Mutating an antibody Fv against a clostridial YdhG-like protein

The target is a YdhG-like domain-containing protein from Clostridia.

Target sequence: MGAASVPEYVASLNEEQQRHIRAFIGFMNTEFPQLTNKISFSMPMWLVGKKMNEGYVAISAAKNHFSIHFSDEAFLNGLAESLPACKKGKRCINIKYGDEKSLHVVEESISDFLKLYHS

Starting heavy and light variable domains, each numbered sequentially: VH: QVQLVQSGGEVKKPGASVKVSCKASGYTSKNVFLSWVRQAPGQGLEWMGWIFLQEGTAKYAQKVQGRVSMTIDTHTSTANMELRSLRSDDTAVYYCAKDQYGPSSPSLSPGLDVWGQGTTVTVSS VL: DVVMTQSPLSLPVTLGQPASISCRSSQSLLDDDGNILISWFQQRPGQSPRRLIYKVSNRDSGVPDRFSGSGSGTDFTLKISRVEAEDVGVYYCMQDDHSTDTFGGGTKVEIK

Co-folded model of the target and the binder:
């Protein structure tokens, strides 16, 4: 999967996926305009610093859910405890399309996640 | 622990608006959705929508979409539900109820575990 | 949208006897990830609803063990193993799909 840009990634998705991914991109760009959104590891990624090891949030679409990825494992484990109805991947939380409450919980947590990288 | 205390009953004419308040006390937990549920006389429970208290984002039931607004005043920990263009069939007891996503299982599973005492709204000419 | 249908609408029961309340969804609610929640509520005369059961079968703290919930797919049941006088009231099921809540129509439990 070799999308060269975020618009190309989104264009490769079906209509339902596009709606959810565009909404998340809109949320991130409105709430965190200081972060650079680019393709990394074949998905839209927002870097806190210049490199991935300086923190990131990412989103990827699957057939029946989308995944929001976090670079900090301890943070993700704590978030997953607040969302016992969502499956946790290695570095992501999986949110079924239409699960609006879980998405809001995750979105609200992003500013707490970013605080790990402020000083 | 958590208590939800609602505003007093109201009598309104058709076409008016009503605002019902729900004040939360005894908690500081995050990830709370406050739902509004109404019950017409002799009828069952009808969900009207929820507000996510941390952001003020709301979702409304289709039946009341366009007539309802839900807001939160974080300074006073008070949620408000406003229903506009009232009709006689809006006569009901209106409840707020807590829905929380949290790590302390089993008591924090979502599903309206704490309810307010109810606010009677009567719409009559 | 999901419609939740309760039966019976009225349930007269002799003290000490079991009671069973059924709730059926218009769509399959097979729990593949735990994303769909079924709860049961009791509303005593003149009171706010009180949650008894969450996630199909889990009792809330302080709920007597004579109450139990079960079910899957489209069919869910609340059972009271031995009805007591204090169990009079209306019982509601509710489905929460993490987006909207849908209540059943209610079942009125009365003592014969």
């Amino acid at each position: 999967m070799g999308a060269a840009s975020v618009p190309e990634y989104v264009a490769s998705l079906n209509e339902e996926q596009q709606r959810h991914i565009r909404a998340f991109i809109g949320f991130m760009n409105t709430e965190f305009p200081q972060l650079t959104n680019k393709i990394s590891f074949s998905m839209p990624m927002w870097l806190v610093g210049k490199k991935m090891n300086e923190g990131y949030v990412a989103i990827s679409a699957a057939k029946n859910h989308f995944s929001i990825h976090f670079s900090d494992e301890a943070f993700l484990n704590g978030l997953a405890e607040s969302l016992p109805a969502c499956k946790k991947g290695k570095r992501c939380i999986n949110i079924k399309y239409g699960d609006e409450k879980s998405l809001h919980v995750v979105e609200e947590s992003i500013s707490d996640f970013l605080k790990l990288y402020h000083s | 622990q958590v208590q939800l205390v609602q505003s007093g009953g109201e009598v309104k004419k058709p076409g008016a608006s009503v605002k019902v308040s729900c004040k939360a006390s005894g908690y500081t937990s995050k990830n709370v959705f406050l739902s509004w549920v109404r019950q017409a006389p002799g009828q069952g429970l009808e969900w009207m929508g929820w507000i996510f208290l941390q952001e003020g984002t709301a979702k409304y039931a289709q039946k009341v979409q366009g007539r309802v607004s839900m807001t939160i005043d974080t300074h006073t920990s008070t949620a408000n539900m406003e229903l506009r263009s009232l009709r006689s069939d809006d006569t009901a007891v209106y409840y707020c109820a807590k829905d929380q996503y949290g790590p302390s299982s089993p008591s924090l599973s979502p599903g309206l575990d704490v309810w307010g005492q109810g606010t009677t709204v009567t719409v009559s000419s | 949208d999901v419609v939740m249908t309760q039966s019976p609408l009225s349930l007269p029961v002799t003290l000490g006897q079991p009671a069973s309340i059924s709730c059926r969804s218009s769509q399959s609610l097979l729990d593949d990830d735990g994303n769909i929640l079924i709860s049961w509520f009791q509303q005593r005369p003149g009171q706010s609803p009180r949650r008894l059961i969450y996630k199909v079968s889990n009792r809330d703290s302080g709920v007597p063990d004579r109450f139990s919930g079960s079910g899957s797919g489209t069919d869910f049941t609340l059972k009271i193993s031995r009805v007591e006088a204090e169990d009079v009231g209306v019982y509601y099921c509710m489905q929460d799909d993490h987006s909207t809540d849908t209540f059943g129509g209610g079942t009125k439990v009365e003592i014969k």

All structures here are predictions, and every outcome is computed from their interfaces rather than measured.

Step 1. With heavy Leu108 to Val, light Gly34 to Pro and light His98 to Leu, the modelled interface improves. Leu98, in CDR-L3, keeps the histidine's packing against target Ala85 and Asp99 and its backbone hydrogen bonds to Glu100 and Lys101. Pro34 only grazes target Ala85, and heavy 108 has no steady contact before or after. These contacts do not explain the gain. All three mutations enter the parent, the best design so far.

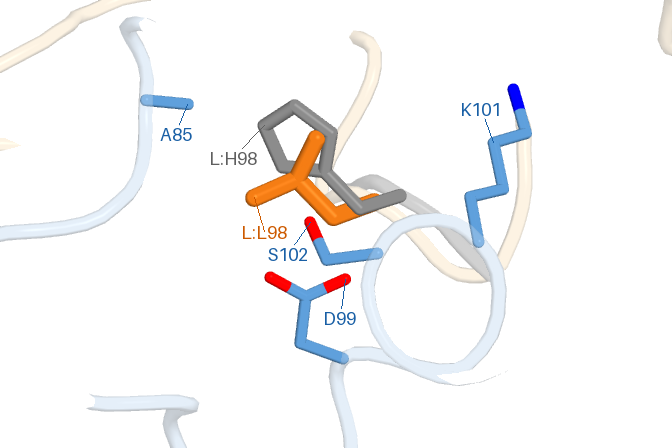
Light His98 to Leu near target Ala85, Asp99, Lys101 and Ser102, with the old side chain gray, the new one orange and the target blue. Each close-up shows one of several predicted models, with close polar atoms joined by dashes; the discussion ignores those that don't recur across predictions.

Step 2. Heavy Phe33 to Arg is computed to be strongly unfavorable. In CDR-H1, the phenyl ring lies against Lys101, His104 and Val105 of a target helix. The arginine variant yields no reliable bound arrangement, so its contacts cannot be read. Losing a nonpolar surface and placing positive charge beside target Lys101 are plausible causes. Phe33 stays.

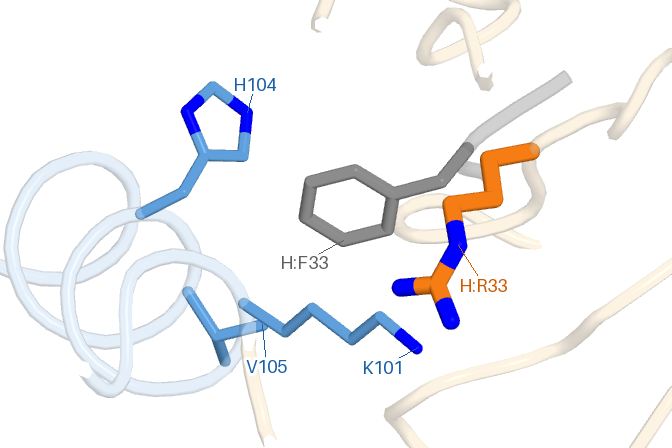
Heavy Phe33 to Arg, with target Lys101, His104 and Val105.

Step 3. Heavy Glu55 to Arg is computed to be favorable. The CDR-H2 glutamate sits close to the like charge of target Glu108. Arginine instead forms salt bridges with target Glu108 and Glu31 and a hydrogen bond to Ser111. Turning repulsion into attraction probably accounts for the gain, and Arg55 joins the parent.

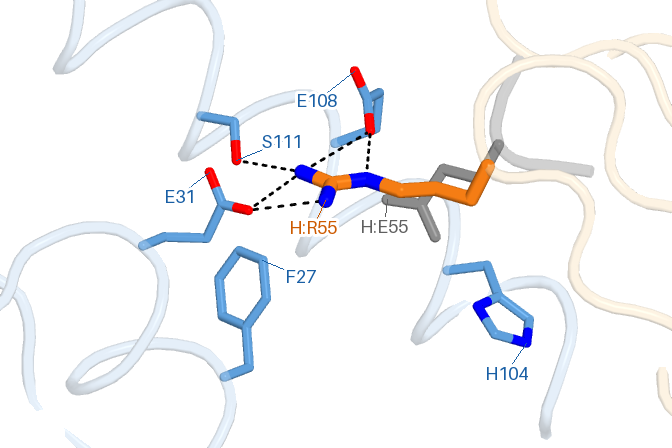
Heavy Glu55 to Arg, with target Phe27, Glu31, His104, Glu108 and Ser111.

Step 4. Together, heavy Gln54 to Asn, light Pro34 to Gly and light Leu98 to Tyr leave the modelled interface about as good as before. The shorter Asn54 still packs against target Glu108 but loses the hydrogen bond to it. Gly34 gives up the proline's contact with target Lys87, while Tyr98 reproduces the leucine's contacts. The parent is retained.

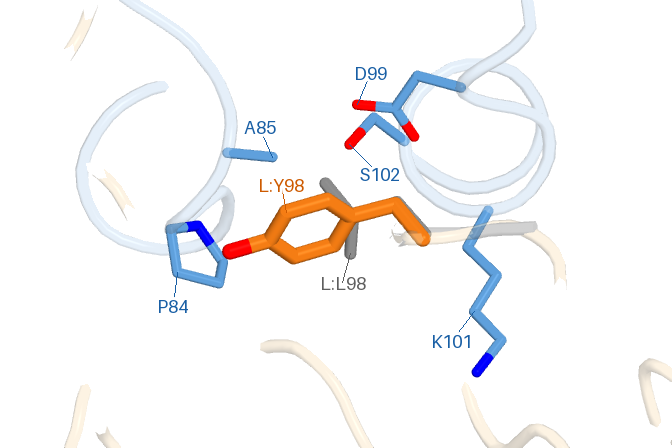
Light Leu98 to Tyr, with target Pro84, Ala85, Asp99, Lys101 and Ser102.

Step 5. Alone, light Leu98 to Tyr is computed to be neutral. The ring adds target Pro84 to the existing contacts with Ala85 and Asp99, and the backbone hydrogen bonds persist. Those bonds need no particular side chain, which may explain the tolerance. Leu98 remains.

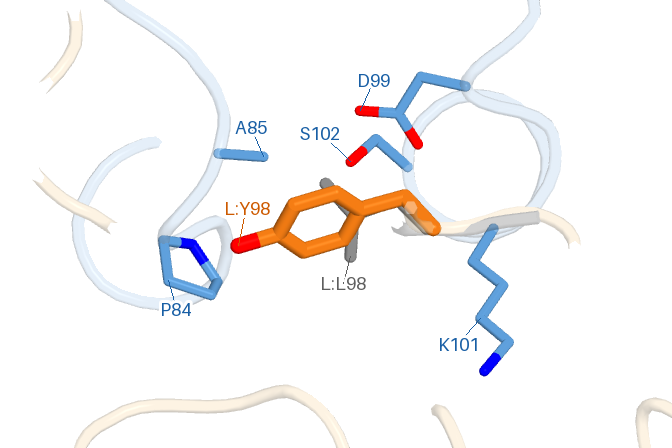
Light Leu98 to Tyr as a single mutation, with target Pro84, Ala85, Asp99, Lys101 and Ser102.

Step 6. On changing heavy Phe33 to Lys, the modelled interface deteriorates sharply. Lysine keeps contact with target Lys101, now as a like charge, and loses His104 and Val105. Heavy Arg55 also trades target Glu31 and Glu108 for Glu107. Together with step 2, this suggests that a flexible cation is a poor substitute for the ring, which is kept.

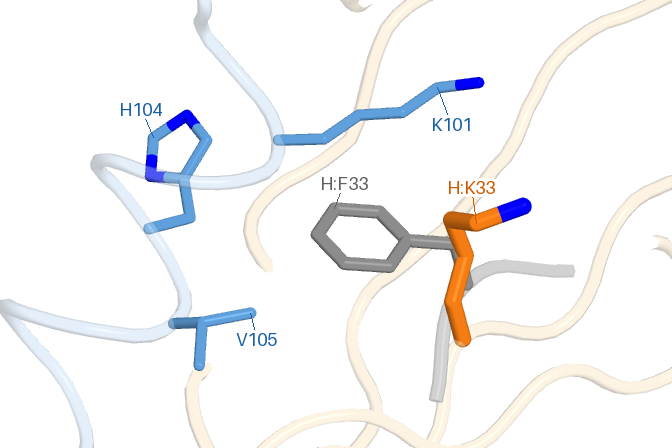
Heavy Phe33 to Lys, with target Lys101, His104 and Val105.

Step 7. Light Asp96 to Phe makes little computed difference. A CDR-L3 salt bridge to target Lys101 gives way to a glancing contact. Heavy Asp99 and light Asp101 also pair with that lysine and may cushion the loss, as may new packing elsewhere. The parent keeps Asp96.

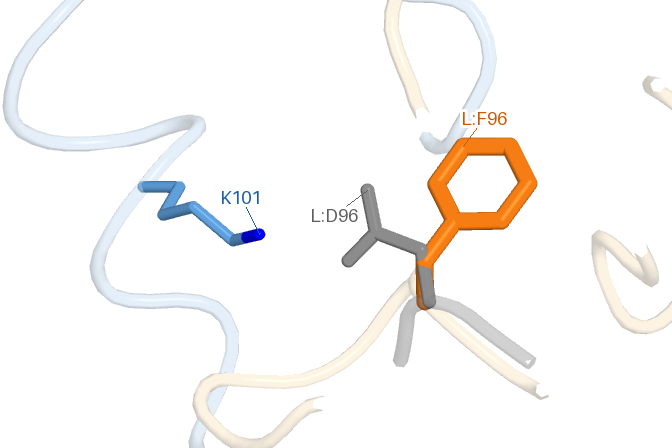
Light Asp96 to Phe, with target Lys101.

Step 8. The modelled interface improves with heavy Asp99 to Glu, in CDR-H3. Both acids form a salt bridge with target Lys101, but glutamate also packs against it, presumably through its extra reach. Nearby contacts shift too: light Leu98 moves from target Asp99 to Lys96, and light Ser99 gains a hydrogen bond to target Asp99. Glu99 is carried forward.

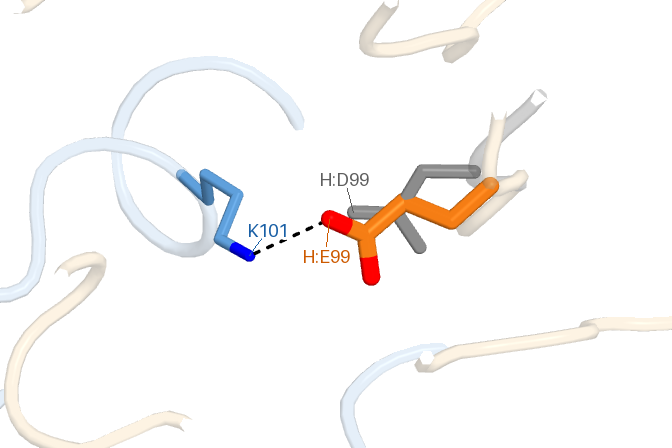
Heavy Asp99 to Glu, with target Lys101.

Step 9. The combination of heavy Phe52 to Pro, heavy Glu99 to Gly and light Asp33 to Leu is computed to be unfavorable. Pro52 keeps target His104 but loses Glu108, and heavy Gln54 loses Glu108 as well. Gly99 abandons target Lys101. Leu33 packs against target Lys96 where the aspartate made a backbone hydrogen bond. Any of these losses could contribute, and the parent stands.

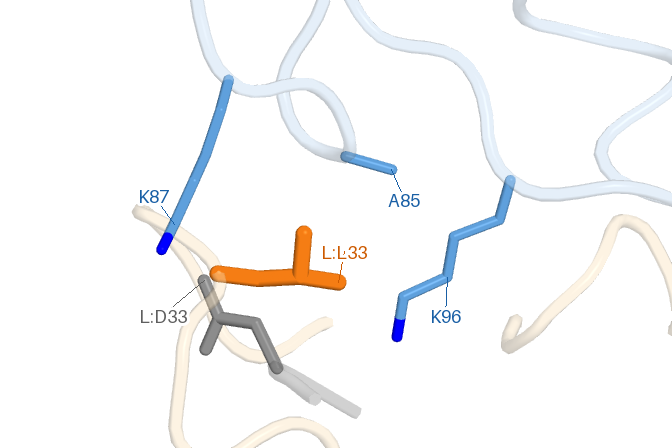
Light Asp33 to Leu, with target Ala85, Lys87 and Lys96.

Step 10. Heavy Ser109 to Thr, light Asp32 to Gly and light Asn35 to Asp are computed to be neutral as a set. None of the original residues contacts the target steadily, and neither does Thr109. In CDR-L1, Gly32 gains a backbone hydrogen bond to target Lys87 and Asp35 packs against Pro84. The added loop contacts bring no evident benefit, and the set is dropped.

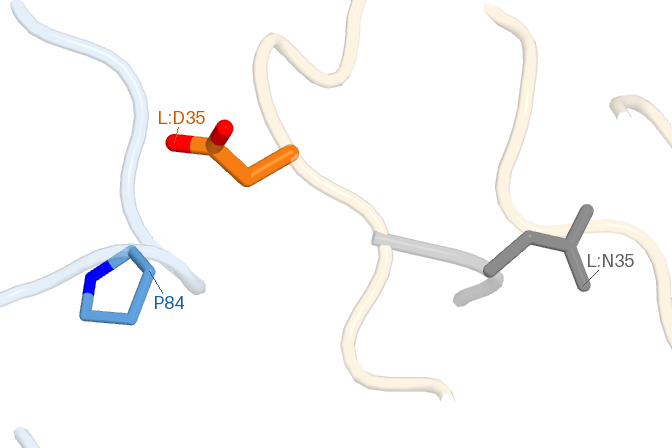
Light Asn35 to Asp beside target Pro84, with the old binder laid onto the new pose.

Step 11. Light Asp32 to Gly by itself leaves the modelled interface essentially level. Neither residue holds a steady target contact, so the hydrogen bond seen in step 10 does not follow from glycine alone. Asp32 is retained.

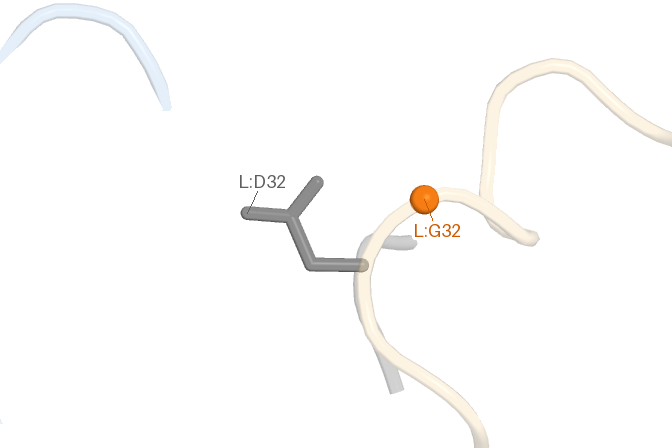
Light Asp32 to Gly, with no target residue near enough to draw.

Step 12. With heavy Gln54 to Lys, heavy Glu99 to Asp and light Pro34 to Val, the modelled interface deteriorates. Lys54 packs against target Glu108 but loses the hydrogen bond and forms no salt bridge. Asp99 keeps its salt bridge to target Lys101 without the packing, while light 34 makes only faint contacts either way. Undoing step 8 is a likely contributor, though it is not isolated here. None is adopted.

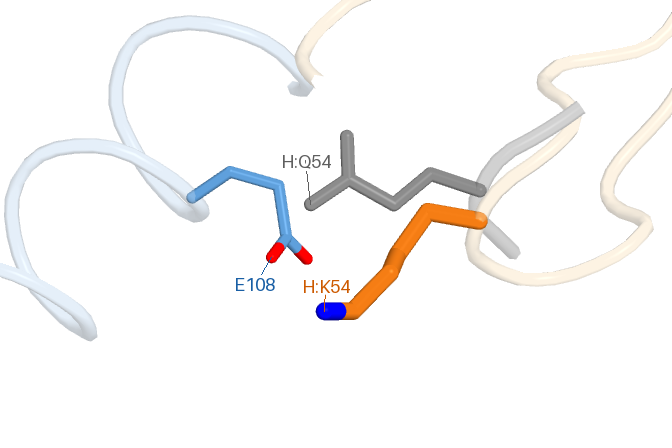
Heavy Gln54 to Lys, with target Glu108.

Step 13. For light Asn35 to Asp alone, the computed outcome is again neutral. Where asparagine has no steady contact, aspartate packs against target Pro84 and forms a backbone hydrogen bond with it. As in step 10, reaching this loop residue appears to add little, and Asn35 stays.

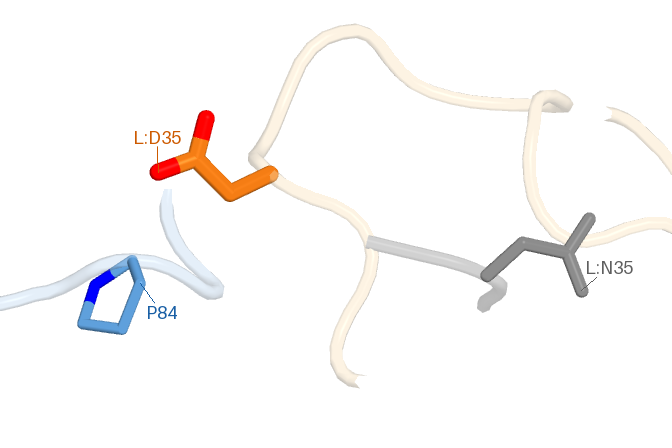
The single mutation light Asn35 to Asp beside target Pro84, with the old binder laid onto the new pose.

Step 14. Heavy Trp50 to Ile, heavy Tyr101 to Asn and light Asp31 to Arg are together computed to be strongly unfavorable. Trp50 covers target Glu100, Lys101 and His104, whereas isoleucine reaches only Lys101. Tyr101 packs against target Pro84 and Val105, which asparagine merely brushes. Arg31 forfeits the salt bridge to target Lys96. Two rings and a charge pair vanish at once, so their shares cannot be separated. The parent is kept.

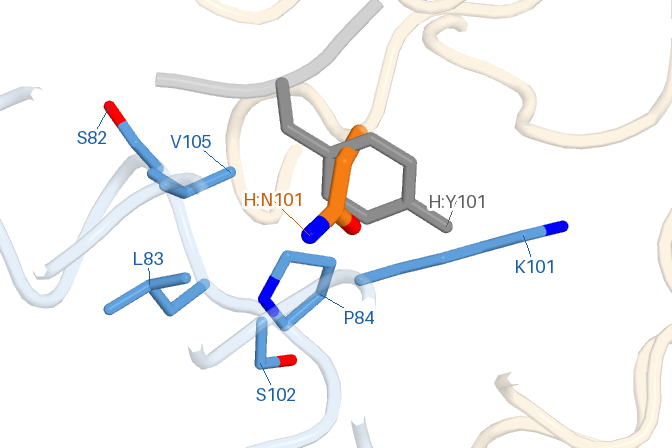
Heavy Tyr101 to Asn, with target Ser82, Leu83, Pro84, Lys101, Ser102 and Val105.

Step 15. Heavy Leu53 to Pro is computed to be neither favorable nor unfavorable. This CDR-H2 position has no steady target contact with either residue. Nearby heavy Arg55 loses its salt bridge to target Glu31 at no apparent net cost. Leu53 remains.

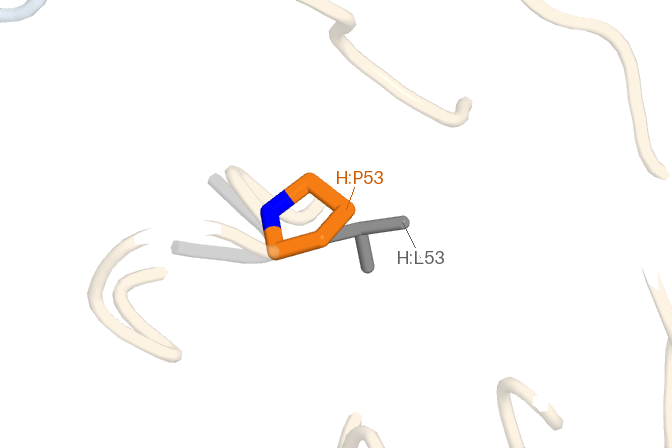
Heavy Leu53 to Pro, with no target residue close enough to show.

The best design is the parent formed in step 8, carrying heavy Arg55, Glu99 and Val108 and light Pro34 and Leu98. Its modelled interface is confidently predicted and far better than the starting one.

Final sequences: VH: QVQLVQSGGEVKKPGASVKVSCKASGYTSKNVFLSWVRQAPGQGLEWMGWIFLQRGTAKYAQKVQGRVSMTIDTHTSTANMELRSLRSDDTAVYYCAKEQYGPSSPSVSPGLDVWGQGTTVTVSS VL: DVVMTQSPLSLPVTLGQPASISCRSSQSLLDDDPNILISWFQQRPGQSPRRLIYKVSNRDSGVPDRFSGSGSGTDFTLKISRVEAEDVGVYYCMQDDLSTDTFGGGTKVEIK

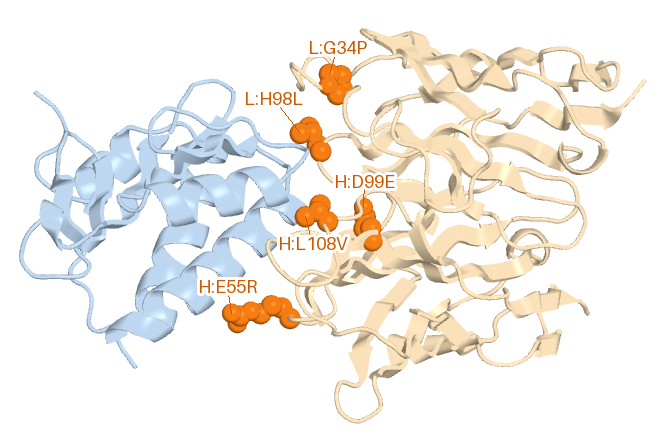
The final complex, with the target pale blue, the binder pale orange and side chains that differ from the start as orange spheres.

Against this target, the predictions favor aromatic packing on the helix bearing Lys101, His104 and Val105, with complementary charges around it. Heavy Phe33 has the clearest support. Heavy Trp50, Phe52 and Tyr101 also lie on this helix, though they are replaced only in combinations. Target Lys101 suits acidic partners, with glutamate preferred to aspartate at heavy 99, while the acid at light 96 is dispensable. Near target Glu108 and Glu31, arginine is favored over glutamate at heavy 55. Further salt bridges join heavy Lys30, heavy Lys59 and light Asp31 to target Asp112, Glu100 and Lys96, respectively, but are not tested singly.

Light 98 accepts leucine or tyrosine, and extra CDR-L1 contacts with target Pro84 and Lys87 offer little predicted gain. The predictions argue against a positive charge at heavy 33, an acid at heavy 55, and combinations that strip rings and charge pairs from the interface.